Student: A phenylalanine on a strand of the target, a bacterial GIY-YIG nuclease family protein, faces our nanobody, with a tryptophan and several glutamates nearby. Numbering runs sequentially along each chain, not by an antibody scheme.

The target is: MAWVYILRCADGSYYVGSTRNLAARVDQHNAGSGATYTRTRRPVELVFFEETDSIAEAYAWEKRIQGWSRVKREALIRRDFEGLKGLGKHRVEPG

The starting nanobody is: QVQLQESGGGLVQAGGSLRLSCAASGNISGFDFMGWYRQAPGKEREFVAAINDSGNKLYADSVKGRFTISRDNAKNTVYLQMNSLKPEDTAVYYCASLPRSYWGQGTQVTVSS

The two are predicted to dock like this:
């Protein structure tokens, strides 16, 4: 069991990550032991999370979401993409 | 606007159980996750548990196996079943809806030894 997640940083930017223990990872980010990016942008707030069957799946989703525009990441946070419940089962129609 | 109202707190002996409820007014389906945080005197507020729109559940390590979060979408209510309570669980428990950052008023849980 693993997690893909998004944090909103203090400067309004987003950080996308994957982990086996999300609650502990968020604490690490806020303690300054997480990632270089978030260390200087604390406090960070969990704004999106989904469970995956494996860490490999969570990491694949992390890399995919990291390639998305800010608008698309915000749509995900609002849960406008129903396919994310199955992670990889649905296609988003861009128009 | 969403308003959250916690209930179910109280005084209980160690080893006992309590069930907290968080009733939401307004529409919370499909946009947020709901969670429980707690704050003991002199400590920072800490994460306890959350449930998202997909039904995925997340727990702090300190409560895994003892606490269970659940949701009744028809009632717009989130529950925290707290079993095997310890004096260390004594705190004000807050319900939250995130990322839109709606918070309840808090309910006191006191676990006597």
């Amino acid at each position: 069991m693993a997690w893909v997640y998004i944090l909103r940083c203090a400067d309004g930017s987003y950080y996308v990550g994957s982990t086996r223990n999300l609650a502990a990872r968020v604490d690490q980010h806020n303690a300054g032991s997480g990632a270089t990016y978030t260390r200087t942008r604390r406090p960070v707030e969990l704004v999106f999370f989904e469970e995956t069957d494996s860490i490999a799946e969570a990491y694949a989703w992390e890399k995919r979401i990291q390639g998305w525009s800010r608008v698309k990441r915000e749509a995900l946070i609002r849960r406008d993409f129903e396919g994310l419940k199955g992670l990889g089962k649905h296609r988003v129609e861009p128009g | 606007q969403v308003q959250l109202q916690e209930s179910g707190g109280g005084l209980v002996q160690a080893g006992g159980s309590l069930r907290l409820s968080c009733a939401a007014s307004g529409n919370i389906s499909g946009f947020d996750f709901m969670g429980w945080y707690r704050q003991a005197p002199g400590k920072e507020r800490e994460f306890v548990a959350a449930i998202n729109d997909s039904g995925n559940k997340l727990y702090a390590d300190s409560v895994k196996g003892r606490f269970t979060i659940s949701r009744d979408n028809a009632k717009n209510t989130v529950y925290l079943q707290m079993n095997s309570l310890k004096p260390e669980d004594t705190a004000v428990y807050y319900c939250a809806s995130l990322p839109r950052s709606y918070w309840g008023q808090g309910t006191q849980v006191t676990v006597s030894s």

Tutor: That residue is target F49. Every structure and binding effect we discuss is inferred by computation, not measured.

Student: Is K57T in the binder an upgrade over the starting design?

Tutor: No, it's a predicted downgrade. K57 in CDR2 only grazes target W3, and threonine makes no lasting contact with the target. So small a change in contacts doesn't really explain the loss.

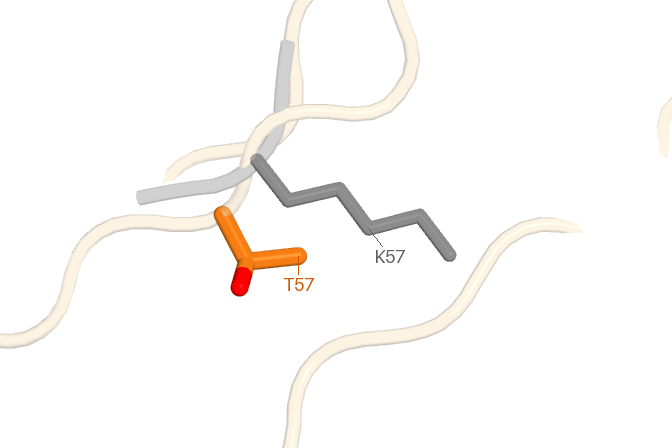
K57T, with the old side chain gray and the new one orange; target residues, blue in close-ups, are too distant to be drawn here. Only one of the repeated predictions is pictured each time, with dashes for its possible hydrogen bonds; only those that persist from model to model count as bonds in the text.

Student: What's the binding outcome of F33L?

Tutor: A large predicted reduction. F33 in CDR1 rests against target L46, V47 and F49, a hydrophobic patch, and with leucine the binder has no reliably predicted placement. Leucine is hydrophobic too, but its forked shape may be a poor stand-in for a flat ring.

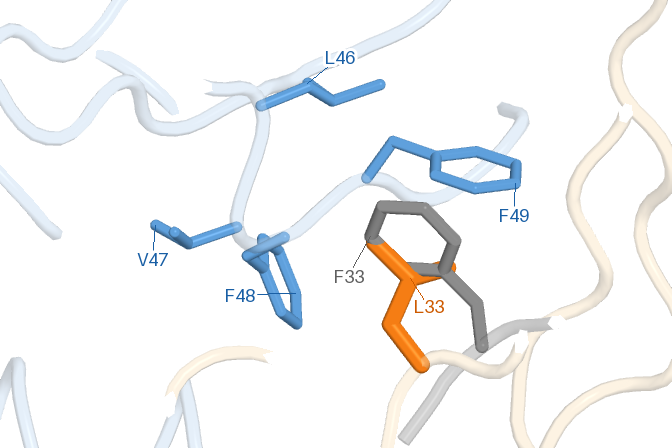
F33L beside target L46, V47, F48 and F49.

Student: Does N52I improve complementarity at the interface?

Tutor: No, modelled binding worsens sharply. N52 in CDR2 lies against target F49 and hydrogen-bonds to its backbone. The variant can't be placed with confidence, plausibly because an isoleucine side chain has nothing to offer that polar backbone group.

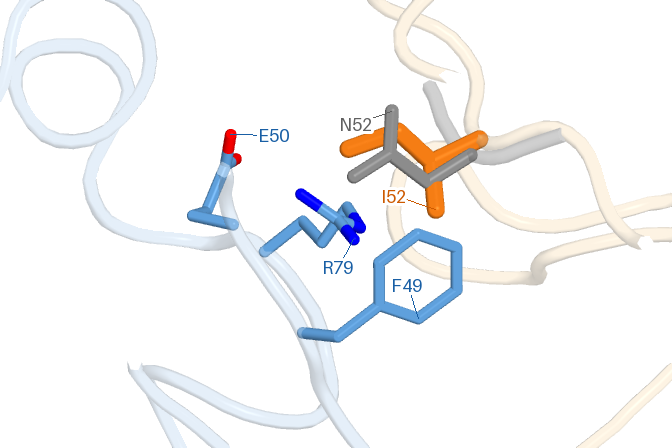
N52I laid onto the earlier design's pose, with target F49, E50 and R79.

Student: After L58F, does the binder bind more or less avidly?

Tutor: Far less avidly, the prediction suggests. L58 in CDR2 nestles among target W3, L22 and F49, whereas the variant settles into no convincing arrangement. A larger, rigid ring may not fit between those neighbours.

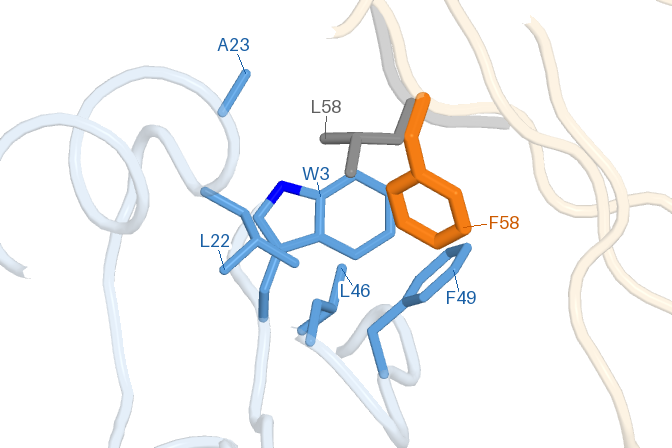
L58F laid onto the earlier design's pose, with target W3, L22, A23, L46 and F49.

Student: Assume D53G is introduced. Is binding predicted to drop?

Tutor: No, it's predicted to stay level, so we keep the starting design. D53 in CDR2 leans on target R79 and forms a salt bridge with target K85, while glycine only brushes R79. The bridge seems to add little, as is common when water competes for exposed charges.

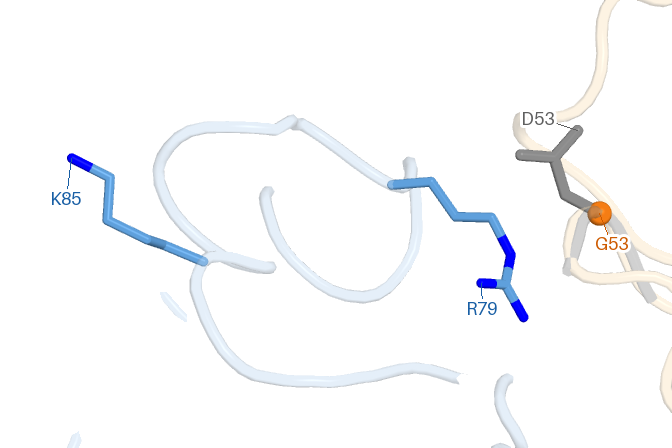
D53G with target R79 and K85.

Student: Is N52Y an upgrade over the running best?

Tutor: No, it's a steep predicted downgrade. Asparagine bonds to the backbone of target F49, but with tyrosine no trustworthy complex emerges. Since isoleucine fares as badly, I infer that this spot needs a compact polar group.

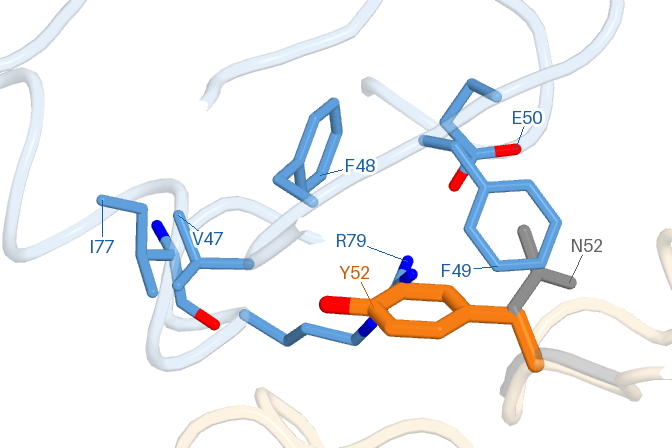
N52Y laid onto the earlier design's pose, with target residues including F49, E50, I77 and R79.

Student: What's the binding outcome of F31L?

Tutor: No meaningful predicted shift, and F31 stays. This CDR1 ring only skims target R78, and leucine has no persistent partner, so there appears to be little to lose in this design.

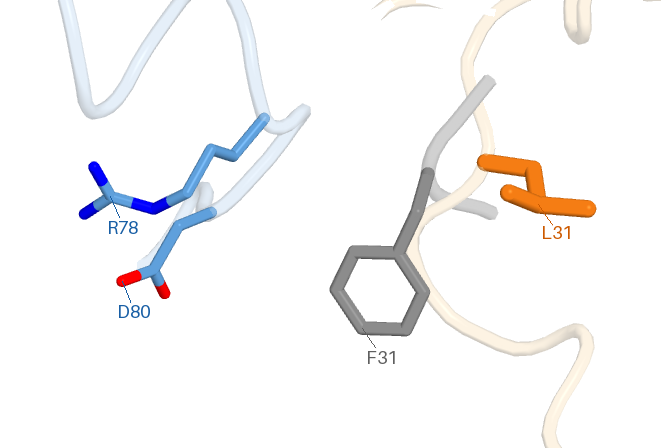
F31L near target R78 and D80.

Student: Does S54A improve the fit with the target?

Tutor: No, predicted binding worsens. S54 in CDR2 hydrogen-bonds to target E50, while alanine, lacking the hydroxyl, makes only glancing contact with E50 and R79. Binder D53 gains a salt bridge with target R79, but that apparently doesn't compensate.

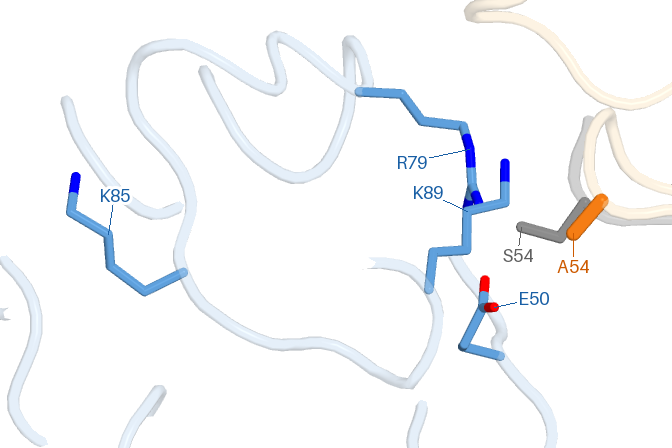
S54A with target E50, R79, K85 and K89.

Student: After F33S, does the binder hold on more or less avidly?

Tutor: More avidly, by the prediction, and this becomes the running best. The ring's packing against target L46, V47 and F49 goes, and serine only lightly meets F49 and R79. Meanwhile binder D32 comes to rest on target R79. A small residue may let the loop settle differently, though size can't be the whole story, since leucine does much worse than phenylalanine.

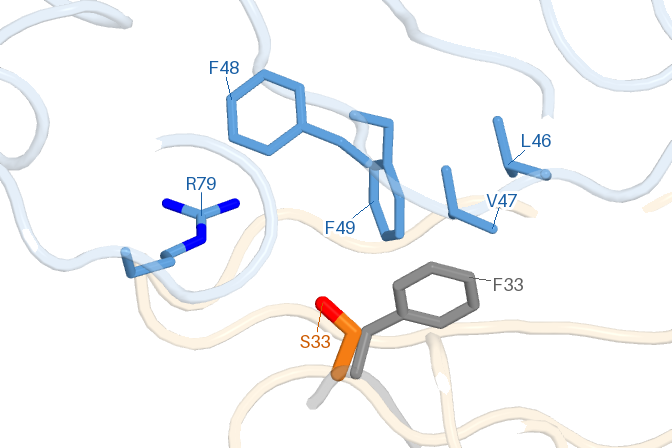
F33S with target L46, V47, F48, F49 and R79.

Student: Assume L98Y is added to that design. Is binding predicted to drop?

Tutor: Yes, it's predicted to drop. L98 in CDR3 sits against target L46, while tyrosine lies against E45 and V47 instead. Binder P99 gains a backbone hydrogen bond to target R8 but loses its packing with V47. The bigger ring may shift the loop out of a better hydrophobic fit.

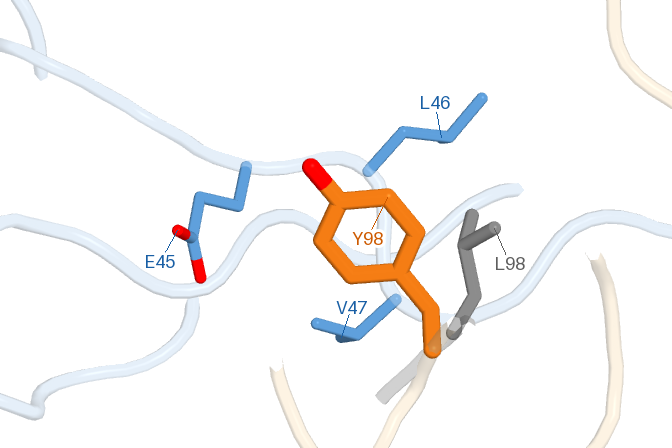
L98Y beside target E45, L46 and V47.

Student: Is S33V an upgrade over the running best?

Tutor: No, it's a computed downgrade. Valine presses on target V47 and F49, where serine hardly reaches the target, and binder L58 and L98 gain packing too. But binder N52 loses its hydrogen bond to target E50 and its contact with R79, and binder N56 stops packing against target E51. Filling this space seems to cost CDR2 more than it returns.

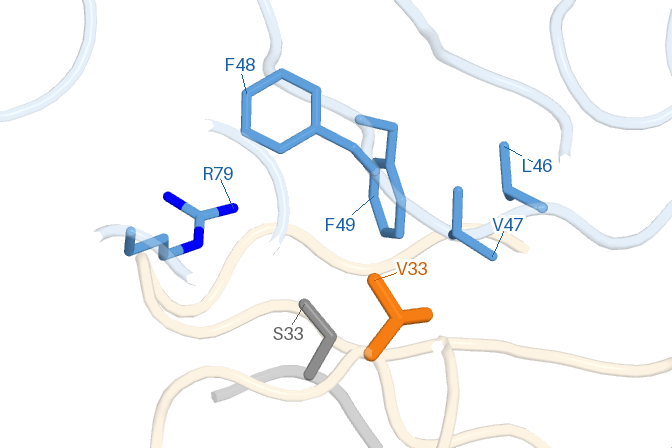
S33V with target L46, V47, F48, F49 and R79.

Student: What's the binding outcome of N56S?

Tutor: A predicted reduction. N56 in CDR2 lies against target W3 and E51 and hydrogen-bonds to the E51 backbone. Serine just grazes target F49, E50 and E51. It is polar too, but probably too short to make the same bond.

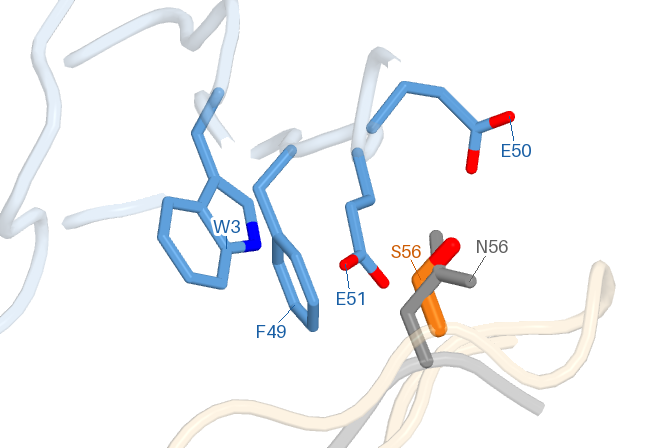
N56S with target W3, F49, E50 and E51.

Student: Does A50L + I51V + D53G improve complementarity?

Tutor: Yes, modelled binding improves, and all three CDR2 substitutions join F33S in the running best. Their own partners are unchanged: binder position 50 still rests on target F49, 51 still skims it, and 53 still skims target R79. Elsewhere, binder F31 replaces D32 against R79, and binder L98 gains contact with target E45. Leucine might cover F49 more fully than alanine, but no single substitution can take the credit. D53G alone is neutral in the starting design, and the other two aren't tried separately.

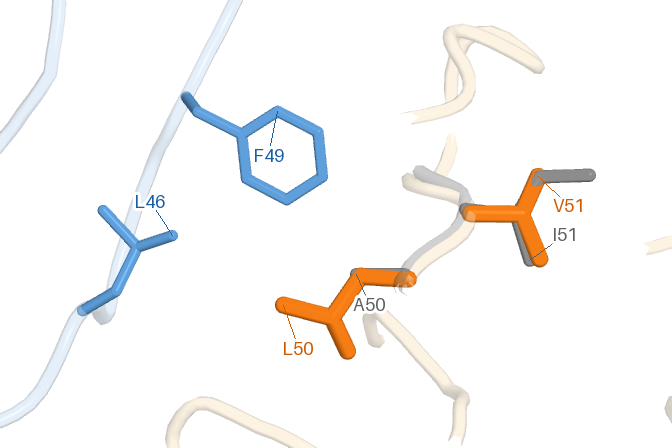
A50L + I51V beside target L46 and F49.

Student: After L50P, is binding more or less avid?

Tutor: Much less avid, as modelled. Proline still meets target F49, but binder L58 loses target W3, and binder S101 loses its hydrogen bond to target E45. New contacts, from binder F31 to target F81 and binder F47 to target V26, suggest a shifted interface. Proline restricts the backbone and lacks an amide hydrogen, so it may distort the strand leading into the CDR2 loop.

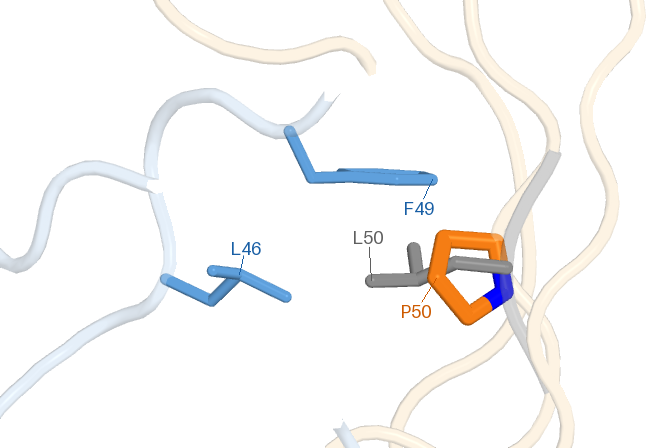
L50P beside target L46 and F49.

Student: Assume S101Y is introduced. Is binding predicted to drop?

Tutor: No, it's predicted to rise, and the substitution is carried forward. S101 in CDR3 hydrogen-bonds to target E45. Tyrosine instead lies against target E45 and L46 and hydrogen-bonds to the L46 backbone, while binder L98 gives up its contact with E45. The likely advantage is that one side chain supplies both a broad packing surface and a polar group with a longer reach.

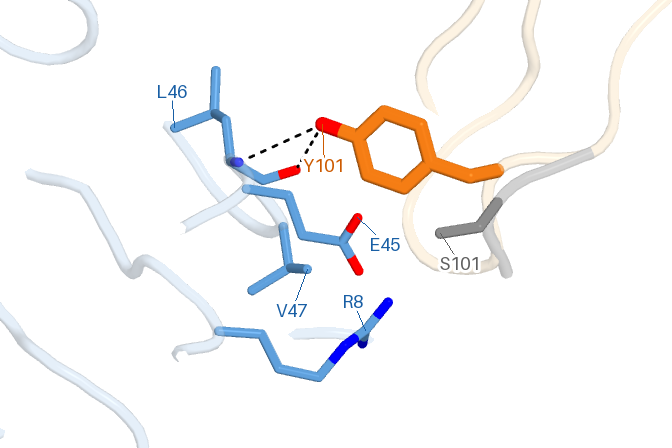
S101Y with target R8, E45, L46 and V47.

Student: Is S33T an upgrade over the running best?

Tutor: No, a downgrade is expected. Threonine packs against target F49, which serine only brushes. Binder L58 also gains contact with F49, and binder D32 gains packing and a salt bridge with target R79, while binder F31 loses R79. Those contacts don't clearly explain the decline. Threonine and valine both branch next to the backbone, however, and that shape may sit less well here than serine.

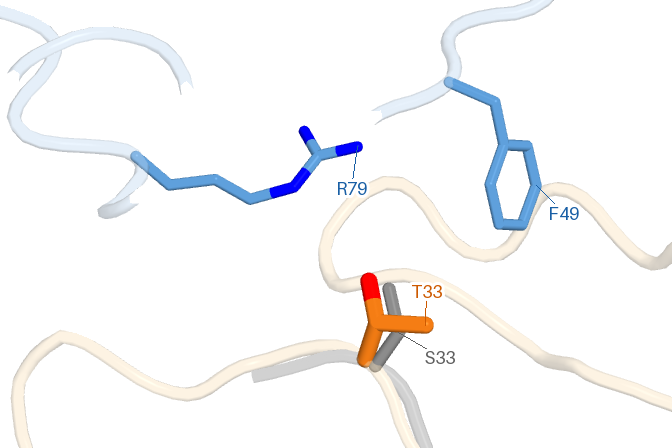
S33T with target F49 and R79.

Student: Which design comes out best overall?

Tutor: The one carrying F33S + A50L + I51V + D53G + S101Y. It is predicted to bind far better than the start, and its interface is modelled with confidence.

Its sequence is: QVQLQESGGGLVQAGGSLRLSCAASGNISGFDSMGWYRQAPGKEREFVALVNGSGNKLYADSVKGRFTISRDNAKNTVYLQMNSLKPEDTAVYYCASLPRYYWGQGTQVTVSS

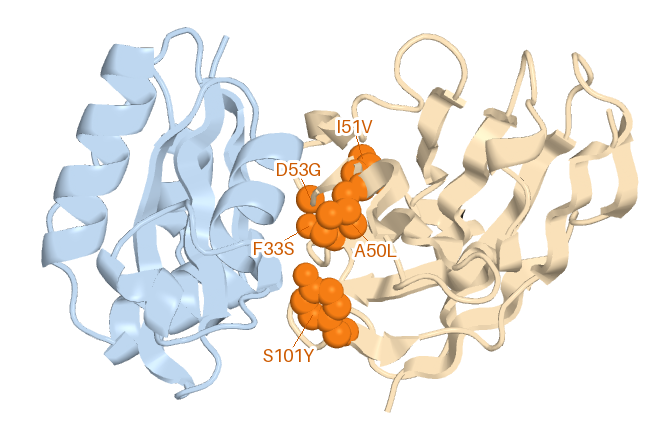
The whole final complex, with the target pale blue, the binder pale orange and the side chains that differ from the start as orange spheres.

Student: So what does this target want from a binder?

Tutor: The predictions favor a binder that follows the target strand from E45 to E51, covering its side chains while hydrogen-bonding to its backbone. Binder N52 bonds to the backbone at target F49, N56 at E51, and Y101 at L46. That argues for asparagines at the first two positions and a long, polar aromatic at the third. The hydroxyl of binder S54 adds bonds to target E50 and R79.

Around those bonds, they favor hydrophobic side chains of fitting shape: binder L50 on target F49, and binder L58 against target W3 and L22. In the final model, binder P99 also rests on target V47 and I77, binder F31 on target R79, and framework F47 on target A23, while framework D61 bonds to target N21. Binder F47, D61 and P99 are never varied, so their importance is untested. At binder position 33, serine does best of the residues tried, and at 57 lysine is preferred to threonine.

In the binder, the predictions disfavor isoleucine or tyrosine at 52, phenylalanine at 58, proline at 50, tyrosine at 98 and branched side chains at 33, along with shortening N56 or removing the hydroxyl of S54. Extra packing or a new salt bridge doesn't guarantee better predicted binding, so judge each gain against what the neighbouring residues give up.